# Side-chain preferences at an antibody interface with a Vibrio DUF721 protein

The target was a DUF721 domain-containing protein from Vibrio, possibly a single domain of it: MRLERIKEGEFKRLAQLKAFEGVLAQESSTVANKFHLIGVNFTQQVQYAVRAGRTDTLRAWRMDHLTTLIKSHGITRMEVRFSEKPDGS

The starting binder was an antibody Fv: VH: EVQLVESGGGLVQPGGSLRLSCAASGFTVRKSLMNWVRQAPGKGLEWVSYITANDGRTYYADSVKGRFTISRDNAKNSLYLQMNSLRAEDTAVYYCARGYVGSGPSFGHDGRTYWGQGTLVTVSS VL: DIVMTQSPLSLPVTPGEPASISCRSSQSLLNEVGMTFLDWYLQKPGQSPQLLIYLVSYRASGVPDRFSGSGSGTDFTLKISRVEAEDVGVYYCMQFTNLYTFGQGTRLEIK

Folding the sequences together gives this model.
């Protein structure tokens, strides 16, 4: 399963093309109460994670802002996962 | 109705070649993740190769890399496995399999995979 | 390559009793974005394999709720709460974090 780091605009384009077979909001391991946005395509064996600007750093959102973003892309269902390493914080 | 039918298996000598075919119906091969998986007699499953939907990226198990080639023919809606430099350890039933189907809800597609009935390849003197 | 190791390799079970099958990977299956790509397959006698559990814990279509999957990292478990006669066959775990690798299989039999 390959990982591609993409800009938000490309994520929107892929969402409009119905390229995702799943959408995940993963709680950031580094920024409390913020979430990374990931789209998954099993038939192409690729994951898409939204990057922050020009870096390989993943963009992180508050859940309320992420919800607004996801709805604007026509996505009606999303998995939410919280970090499994709270003790290490 | 989804069906996968493998053919082209048989007896072949070591060092020989064989081409397996998988005729698909009820779905579009080009839009699917397609796999070859083999099972030696009395043994477990071994993944052989897959080709990704659309862009057609190909990947192989180390045991077959450089000897086997996966391909598809979109006009015939078929998947192929070209097997060269065959060895005794390649003796197995070869299955054609389709990976996860379609876009359902987030993560919530039905989890269906489809497998053919397999075709036997015997590599023996 | 990621090696998948199943335990036990043979599992005789009395009907109506629970069963548990372990699968261990040679390296963590948790990827950098928090996903774990592990499936369970069942091959009934004389049949092609069929998907049983996908993505660790989701039941495939038509799979009874007596089947459950769990685990994380390197350790994964398939449980059958009450074994029935139709559950006989060989169970395989499979990772697809890096290419595909099957476990050796666990043969479940009614004793």
């Amino acid at each position: 399963m390959r990982l591609e780091r993409i800009k938000e605009g490309e994520f929107k384009r892929l969402a409009q093309l119905k390229a995702f077979e799943g959408v995940l909001a993963q709680e950031s391991s580094t920024v409390a109460n913020k979430f990374h946005l990931i789209g998954v395509n099993f038939t192409q064996q690729v994951q898409y994670a939204v990057r922050a600007g020009r870096t390989d750093t993943l963009r992180a959102w508050r859940m309320d802002h992420l919800t607004t973003l996801i709805k604007s892309h026509g996505i009606t269902r999303m998995e939410v996962r919280f970090s499994e390493k709270p003790d290490g914080s | 109705e989804v069906q996968l039918v493998e053919s082209g298996g048989g007896l072949v000598q070591p060092g020989g070649s064989l081409r397996l075919s998988c005729a698909a119906s009820g779905f579009t091969v080009r839009k699917s993740l397609m796999n070859w998986v083999r099972q030696a007699p009395g043994k477990g499953l071994e993944w052989v190769s897959y080709i990704t939907a659309n862009d057609g990226r190909t990947y192989y198990a180390d045991s077959v890399k450089g000897r086997f080639t996966i391909s598809r023919d979109n006009a015939k809606n078929s998947l192929y496995l070209q097997m060269n430099s065959l060895r005794a350890e390649d003796t197995a039933v070869y299955y054609c399999a389709r990976g996860y189907v379609g876009s359902g809800p987030s993560f919530g597609h039905d989890g269906r995979t489809y497998w053919g009935q397999g075709t036997l390849v015997t590599v023996s003197s | 390559d990621i090696v998948m190791t199943q335990s036990p390799l043979s599992l005789p079970v009395t009907p109506g009793e629970p069963a548990s099958i372990s699968c261990r990977s040679s390296q963590s299956l948790l990827n950098e974005v928090g996903m774990t790509f592990l499936d369970w397959y069942l091959q009934k006698p004389g049949q092609s394999p069929q998907l049983l559990i996908y993505l660790v814990s989701y039941r495939a279509s038509g799979v009874p709720d007596r089947f459950s999957g769990s685990g994380s990292g390197t350790d994964f478990t398939l449980k059958i709460s009450r074994v029935e006669a139709e559950d006989v066959g060989v169970y395989y775990c499979m990772q697809f974090t890096n290419l595909y690798t099957f476990g050796q299989g666990t043969r479940l039999e009614i004793k």

Structures and effects on binding were all computed, not measured. Numbering is sequential along each chain; binder residues are labelled VH or VL, and other residues belong to the target.

The site combined strands with a loop carrying target F42, T43 and Q44. VH Y100 and F107 and VL F37, L55 and F96 surrounded F42. CDR-H1 and CDR-H2 met target T43 to Q45, while CDR-L1 and CDR-L3 reached the target's N-terminus. Each trial was compared with the template, meaning the best design so far.

## The surroundings of target F42

The first trial, VH L33Y, was judged far worse than the template in predicted binding. Leucine had rested against target T43 and Q45. Tyrosine kept both and reached F42, and hydrogen bonds to Q44 and Q45 appeared elsewhere, so the contacts did not explain the loss.

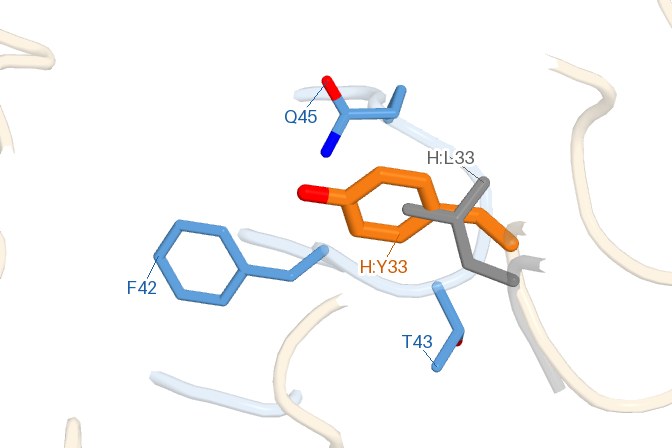
VH L33Y beside target F42, T43 and Q45, with the old side chain gray, the new one orange and target residues blue. Here and below, any dashes link polar atoms that lie close in one sampled model; the discussion ignores those that don't recur across predictions.

VH S103Y + S106G + F107A left the modelled hold on the target about as it was. VH F107 had lain against target G22, L24, V40, F42 and E79, whereas alanine only grazed E21. Positions 103 and 106 made marginal contacts afterwards. Why losing the ring cost so little was unclear.

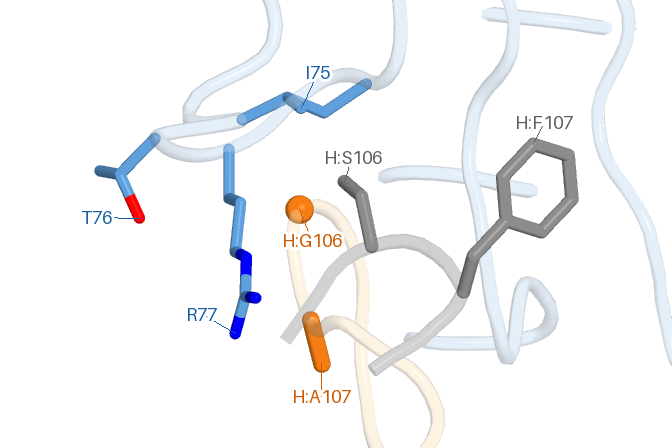
VH F107A and S106G near target I75, T76 and R77, with the old binder superposed on the new pose.

With VH Y100S + VL E32Y + VL L55E, binding was expected to weaken greatly. VL Y32 added contact with target L58, and VL E55 formed a salt bridge with R81. However, VH 100 and VL 55 both left F42, suggesting that these gains could not replace nonpolar cover for its ring.

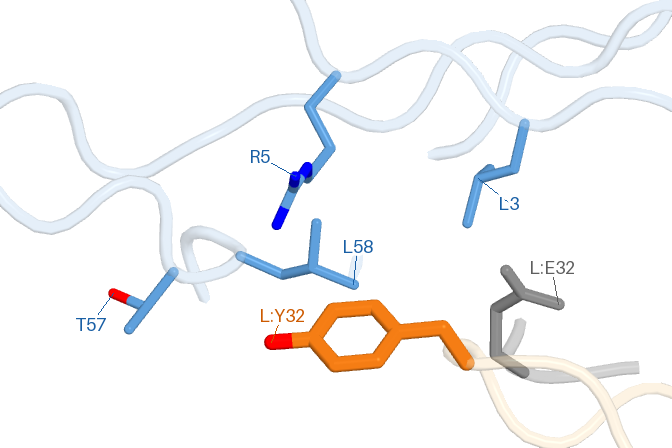
VL E32Y with target L3, R5, T57 and L58.

Against VH A53L + VH Y100S + VL N31S, the template had a large predicted advantage. The original residues had bonded to the backbone of target T43, touched F42 and hydrogen-bonded to Q47, respectively. The variant could not be placed reliably, leaving the cause unresolved.

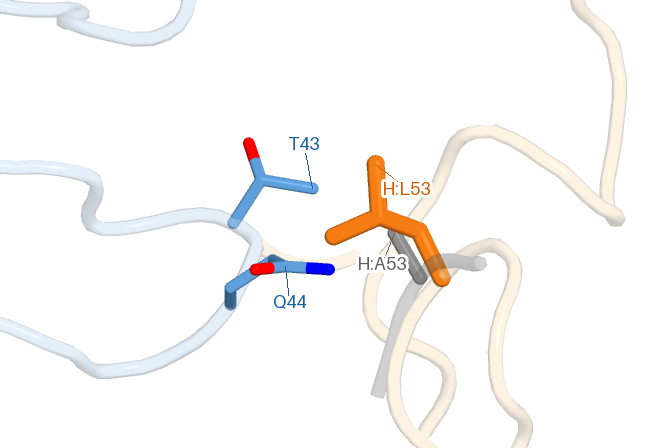
VH A53L near target T43 and Q44.

## CDR-H3 and the neighbouring loops

VH P105G was judged roughly equivalent in computed binding. Proline had leaned on target R77, while the more flexible glycine made a backbone hydrogen bond with V23. One interaction may have offset the other.

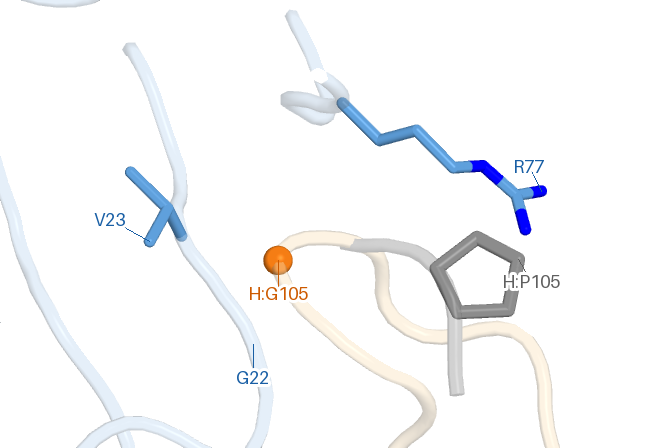
VH P105G with target G22, V23 and R77, the old binder superposed on the new pose.

VH S106G alone also left the predicted hold essentially unchanged. Serine's contact with target R77 gave way to a glancing approach to E79, so this side chain apparently contributed little in the starting loop.

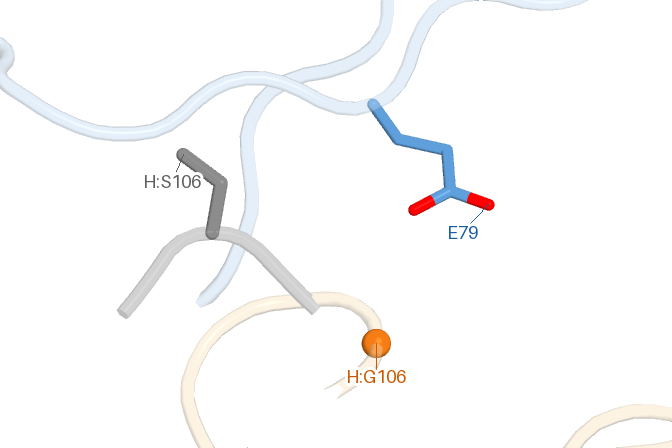
VH S106G near target E79, the old binder superposed on the new pose.

Introducing VH Y50W + VH Y100F + VL F37S was predicted to weaken binding sharply. VH W50 still met target Q45, but VH F100 no longer held F42, and VL S37 lost the phenylalanine's contacts with M1, F42 and Q47. The pose shifted and VL L55 also left F42, consistent with a disrupted hydrophobic cluster.

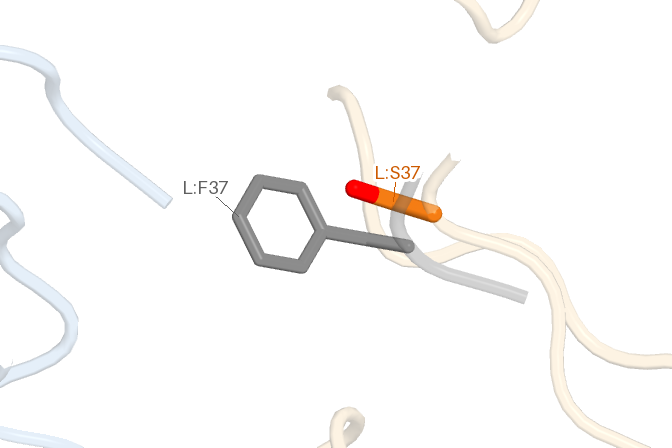
VL F37S, with the old binder superposed on the new pose and no target residue close enough to draw.

For VH L33Y + VL V33K + VL F37I, the prediction heavily favored the template, and no dependable pose emerged. VL V33 had touched target L3 and I38, nonpolar partners probably ill suited to lysine. VH L33Y had already fared badly alone, however, so neither VL substitution could be singled out.

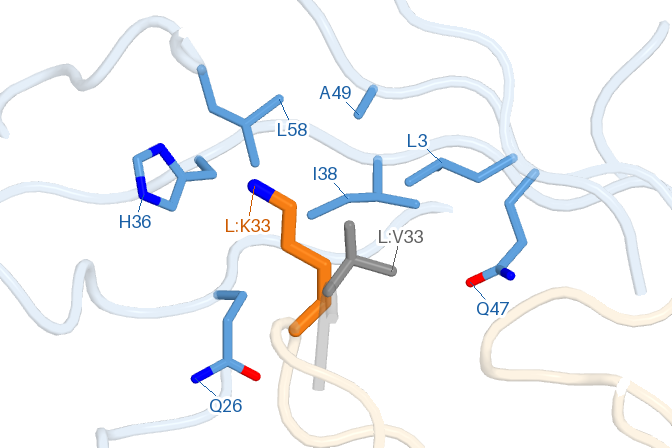
VL V33K, superposed on the earlier pose, among target L3, Q26, H36, I38, Q47, A49 and L58.

VH A53V + Y100N + S106D was judged much poorer in predicted binding. The replaced residues had contacted target T43, F42 and R77, respectively. The model settled on no clear pose, so any pairing of aspartate with R77 could not be assessed.

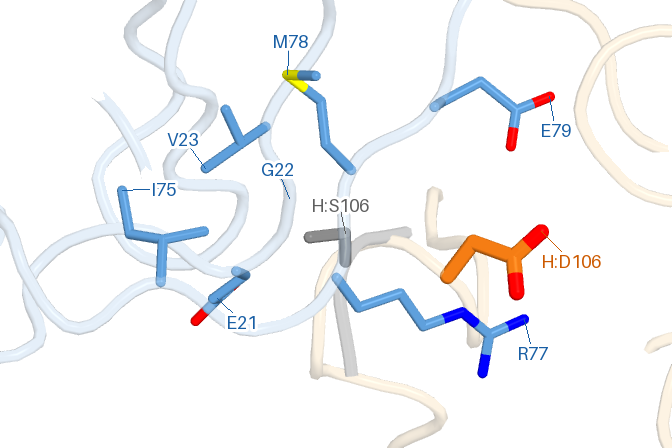
VH S106D, superposed on the earlier pose, near target E21 to V23, I75 and R77 to E79.

VH G102L tightened the modelled hold and became the template. Glycine had scarcely reached target E21. Leucine lay against both E21 and F42, and its backbone hydrogen-bonded to E21. It probably extended the nonpolar cover of F42 while steadying the loop.

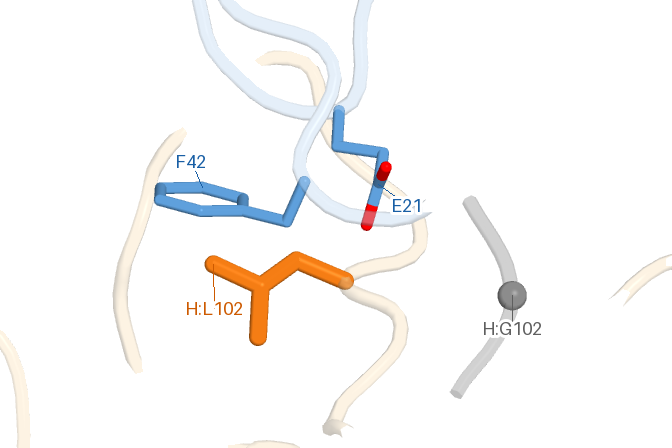
VH G102L with target E21 and F42, the old binder superposed on the new pose.

When VH S106G was introduced into this template, binding was expected to weaken. Serine had only brushed target E21 and R77. Glycine gained a backbone bond to E21, and VH H109 engaged R77, but the backbone bonds from VH L102 to E21 and VH P105 to V23 disappeared. Flexibility tolerated earlier now seemed to unsettle the loop.

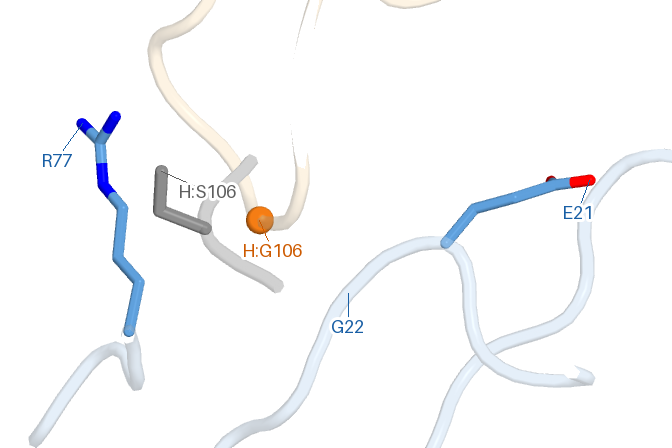
VH S106G with target E21, G22 and R77.

## The polar rim and CDR-L1

VH V101T + VL N31D + VL Y100H held the predicted advantage and was carried forward as the template. VH T101 kept valine's contact with target T43 and added E21. VL D31 preserved the hydrogen bond to Q47, and VL H100 bonded to Q45, which tyrosine had hardly touched. These polar groups plausibly suited the polar rim, although their separate contributions were unknown.

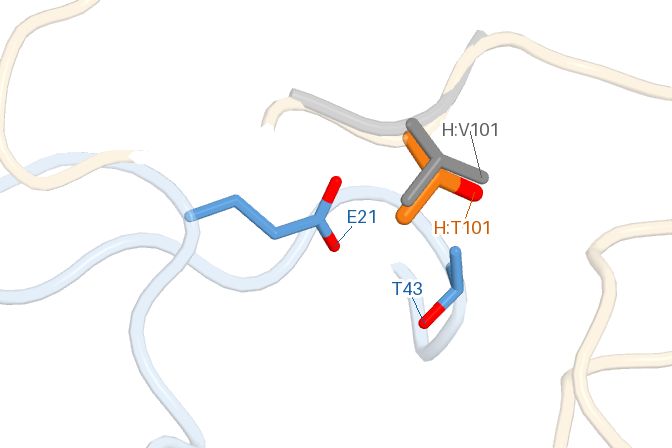
VH V101T with target E21 and T43.

VH Y100N + VL E32V + VL F37I was judged far inferior in computed binding. VH N100 retained little contact with target F42, VL V32 lost glutamate's salt bridge with R5, and VL I37 no longer reached Q47. VH T101 and L102 also released E21, so several losses probably combined.

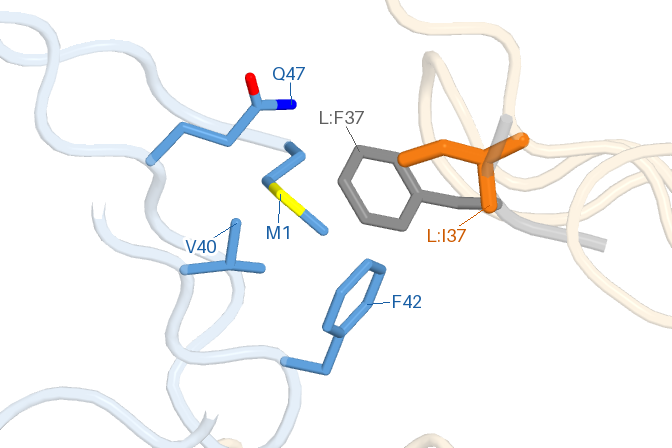
VL F37I with target M1, V40, F42 and Q47.

VH D55Q + VH F107Y + VL E32T left the predicted hold much looser. VH 55 had been peripheral, but VL T32 gave up the salt bridge with target R5. VH Y107 moved from phenylalanine's largely nonpolar patch to R77, perhaps because its hydroxyl fitted poorly. CDR-H3 also lost backbone bonds to E21 and V23.

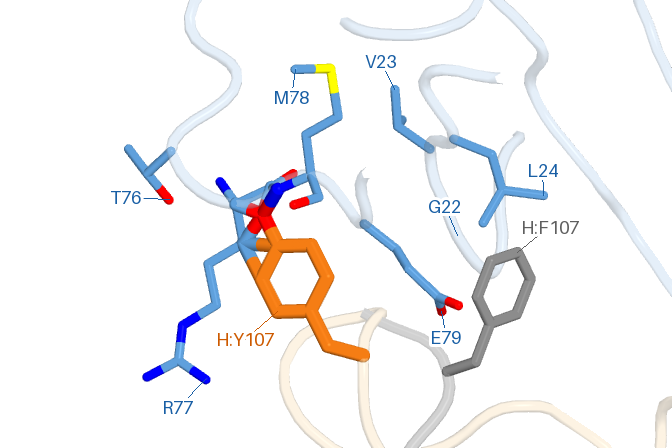
VH F107Y with target G22 to L24 and T76 to E79.

## The E21 strand and the F42 cluster

With VH G104Q + VL L55Y + VL T97W, binding was expected to fall steeply. VL Y55 still touched target F42, and VL W97 kept its backbone bond with M1. VH Q104 replaced glycine's backbone bond to E21 with simple contact, and VH F107 left G22 and F42. The added bulk may have displaced CDR-H3.

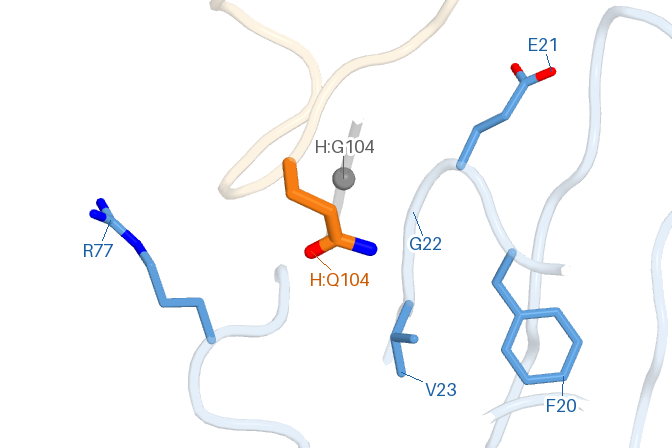
VH G104Q with target F20 to V23 and R77.

Against VH Y50F + VH G104D + VL F96W, the template led widely in predicted binding. Both aromatic replacements kept their partners, and VL W96 added target Q45. VH D104 formed a salt bridge with R77, but backbone bonds to E21 and V23 were lost, again suggesting that this turn suited glycine.

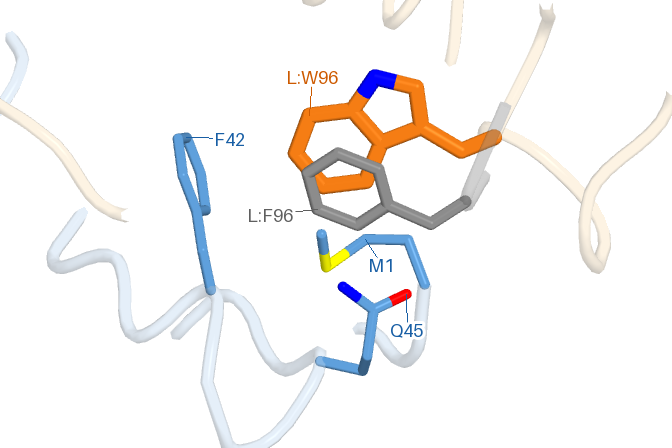
VL F96W with target M1, F42 and Q45.

VL L55R was judged far worse in modelled binding. Arginine left target F42 for a salt bridge with E79, which placed it near the like charge of R81, and CDR-H3 lost hydrogen bonds to E21. Together with the glutamate and tyrosine variants, this suggested a preference for a moderately sized nonpolar residue.

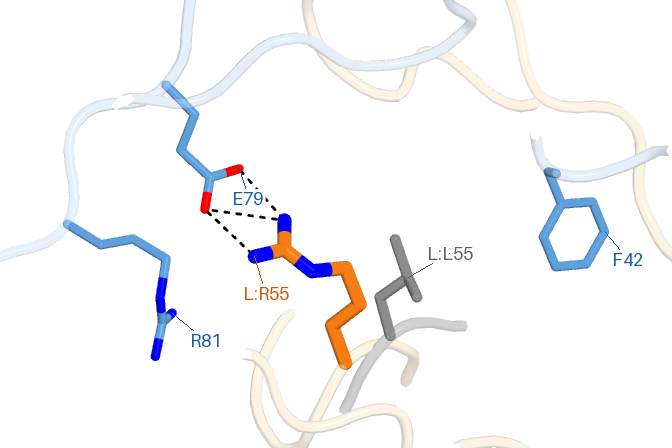
VL L55R with target F42, E79 and R81.

VH N54E + L102M + S103L loosened the predicted hold considerably. Positions 54 and 103 stayed marginal, but methionine lost leucine's contact with target F42 and its bond to E21. The backbone bonds of VH G104 and P105 went too, implying that hydrophobicity alone did not keep the loop seated.

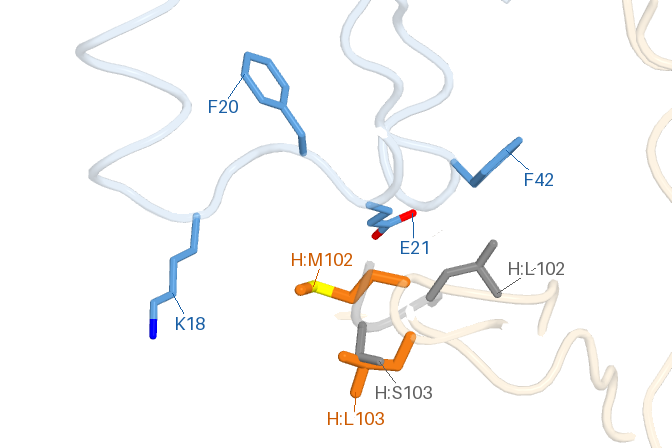
VH L102M and S103L with target K18, F20, E21 and F42.

## What the target asks of a binder

The best design carried VH V101T + VH G102L + VL N31D + VL Y100H. Its interface was modelled with confidence, and its predicted binding far exceeded that of the starting Fv.

Its sequence was: VH: EVQLVESGGGLVQPGGSLRLSCAASGFTVRKSLMNWVRQAPGKGLEWVSYITANDGRTYYADSVKGRFTISRDNAKNSLYLQMNSLRAEDTAVYYCARGYTLSGPSFGHDGRTYWGQGTLVTVSS VL: DIVMTQSPLSLPVTPGEPASISCRSSQSLLDEVGMTFLDWYLQKPGQSPQLLIYLVSYRASGVPDRFSGSGSGTDFTLKISRVEAEDVGVYYCMQFTNLHTFGQGTRLEIK

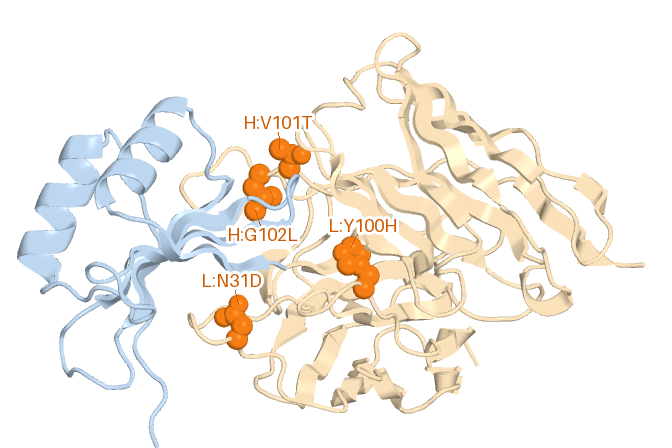
The final complex, with the target pale blue, the binder pale orange and side chains that differ from the start as orange spheres.

The predictions favored enclosing target F42 with leucines at VH 102 and VL 55 and aromatic rings at VH 100, VL 37 and VL 96. Evidence for the leucines came from single substitutions, whereas the rings were only changed in combinations. VH F107 joined this cluster, although its removal was tolerated in one early variant.

They also favored CDR-H3 backbone bonds to target E21 and V23, with glycine retained at VH 104 and serine at VH 106. At the rim, the preferred design placed threonine at VH 101, hydrogen-bonding side chains at VL 31 and VL 100 opposite target Q47 and Q45, and glutamate at VL 32 opposite R5.

The predictions disfavored tyrosine at VH 33, charge at VL 55, and combinations that stripped aromatic cover from F42. New salt bridges did not rescue variants that gave up F42 packing or the backbone bonds of CDR-H3.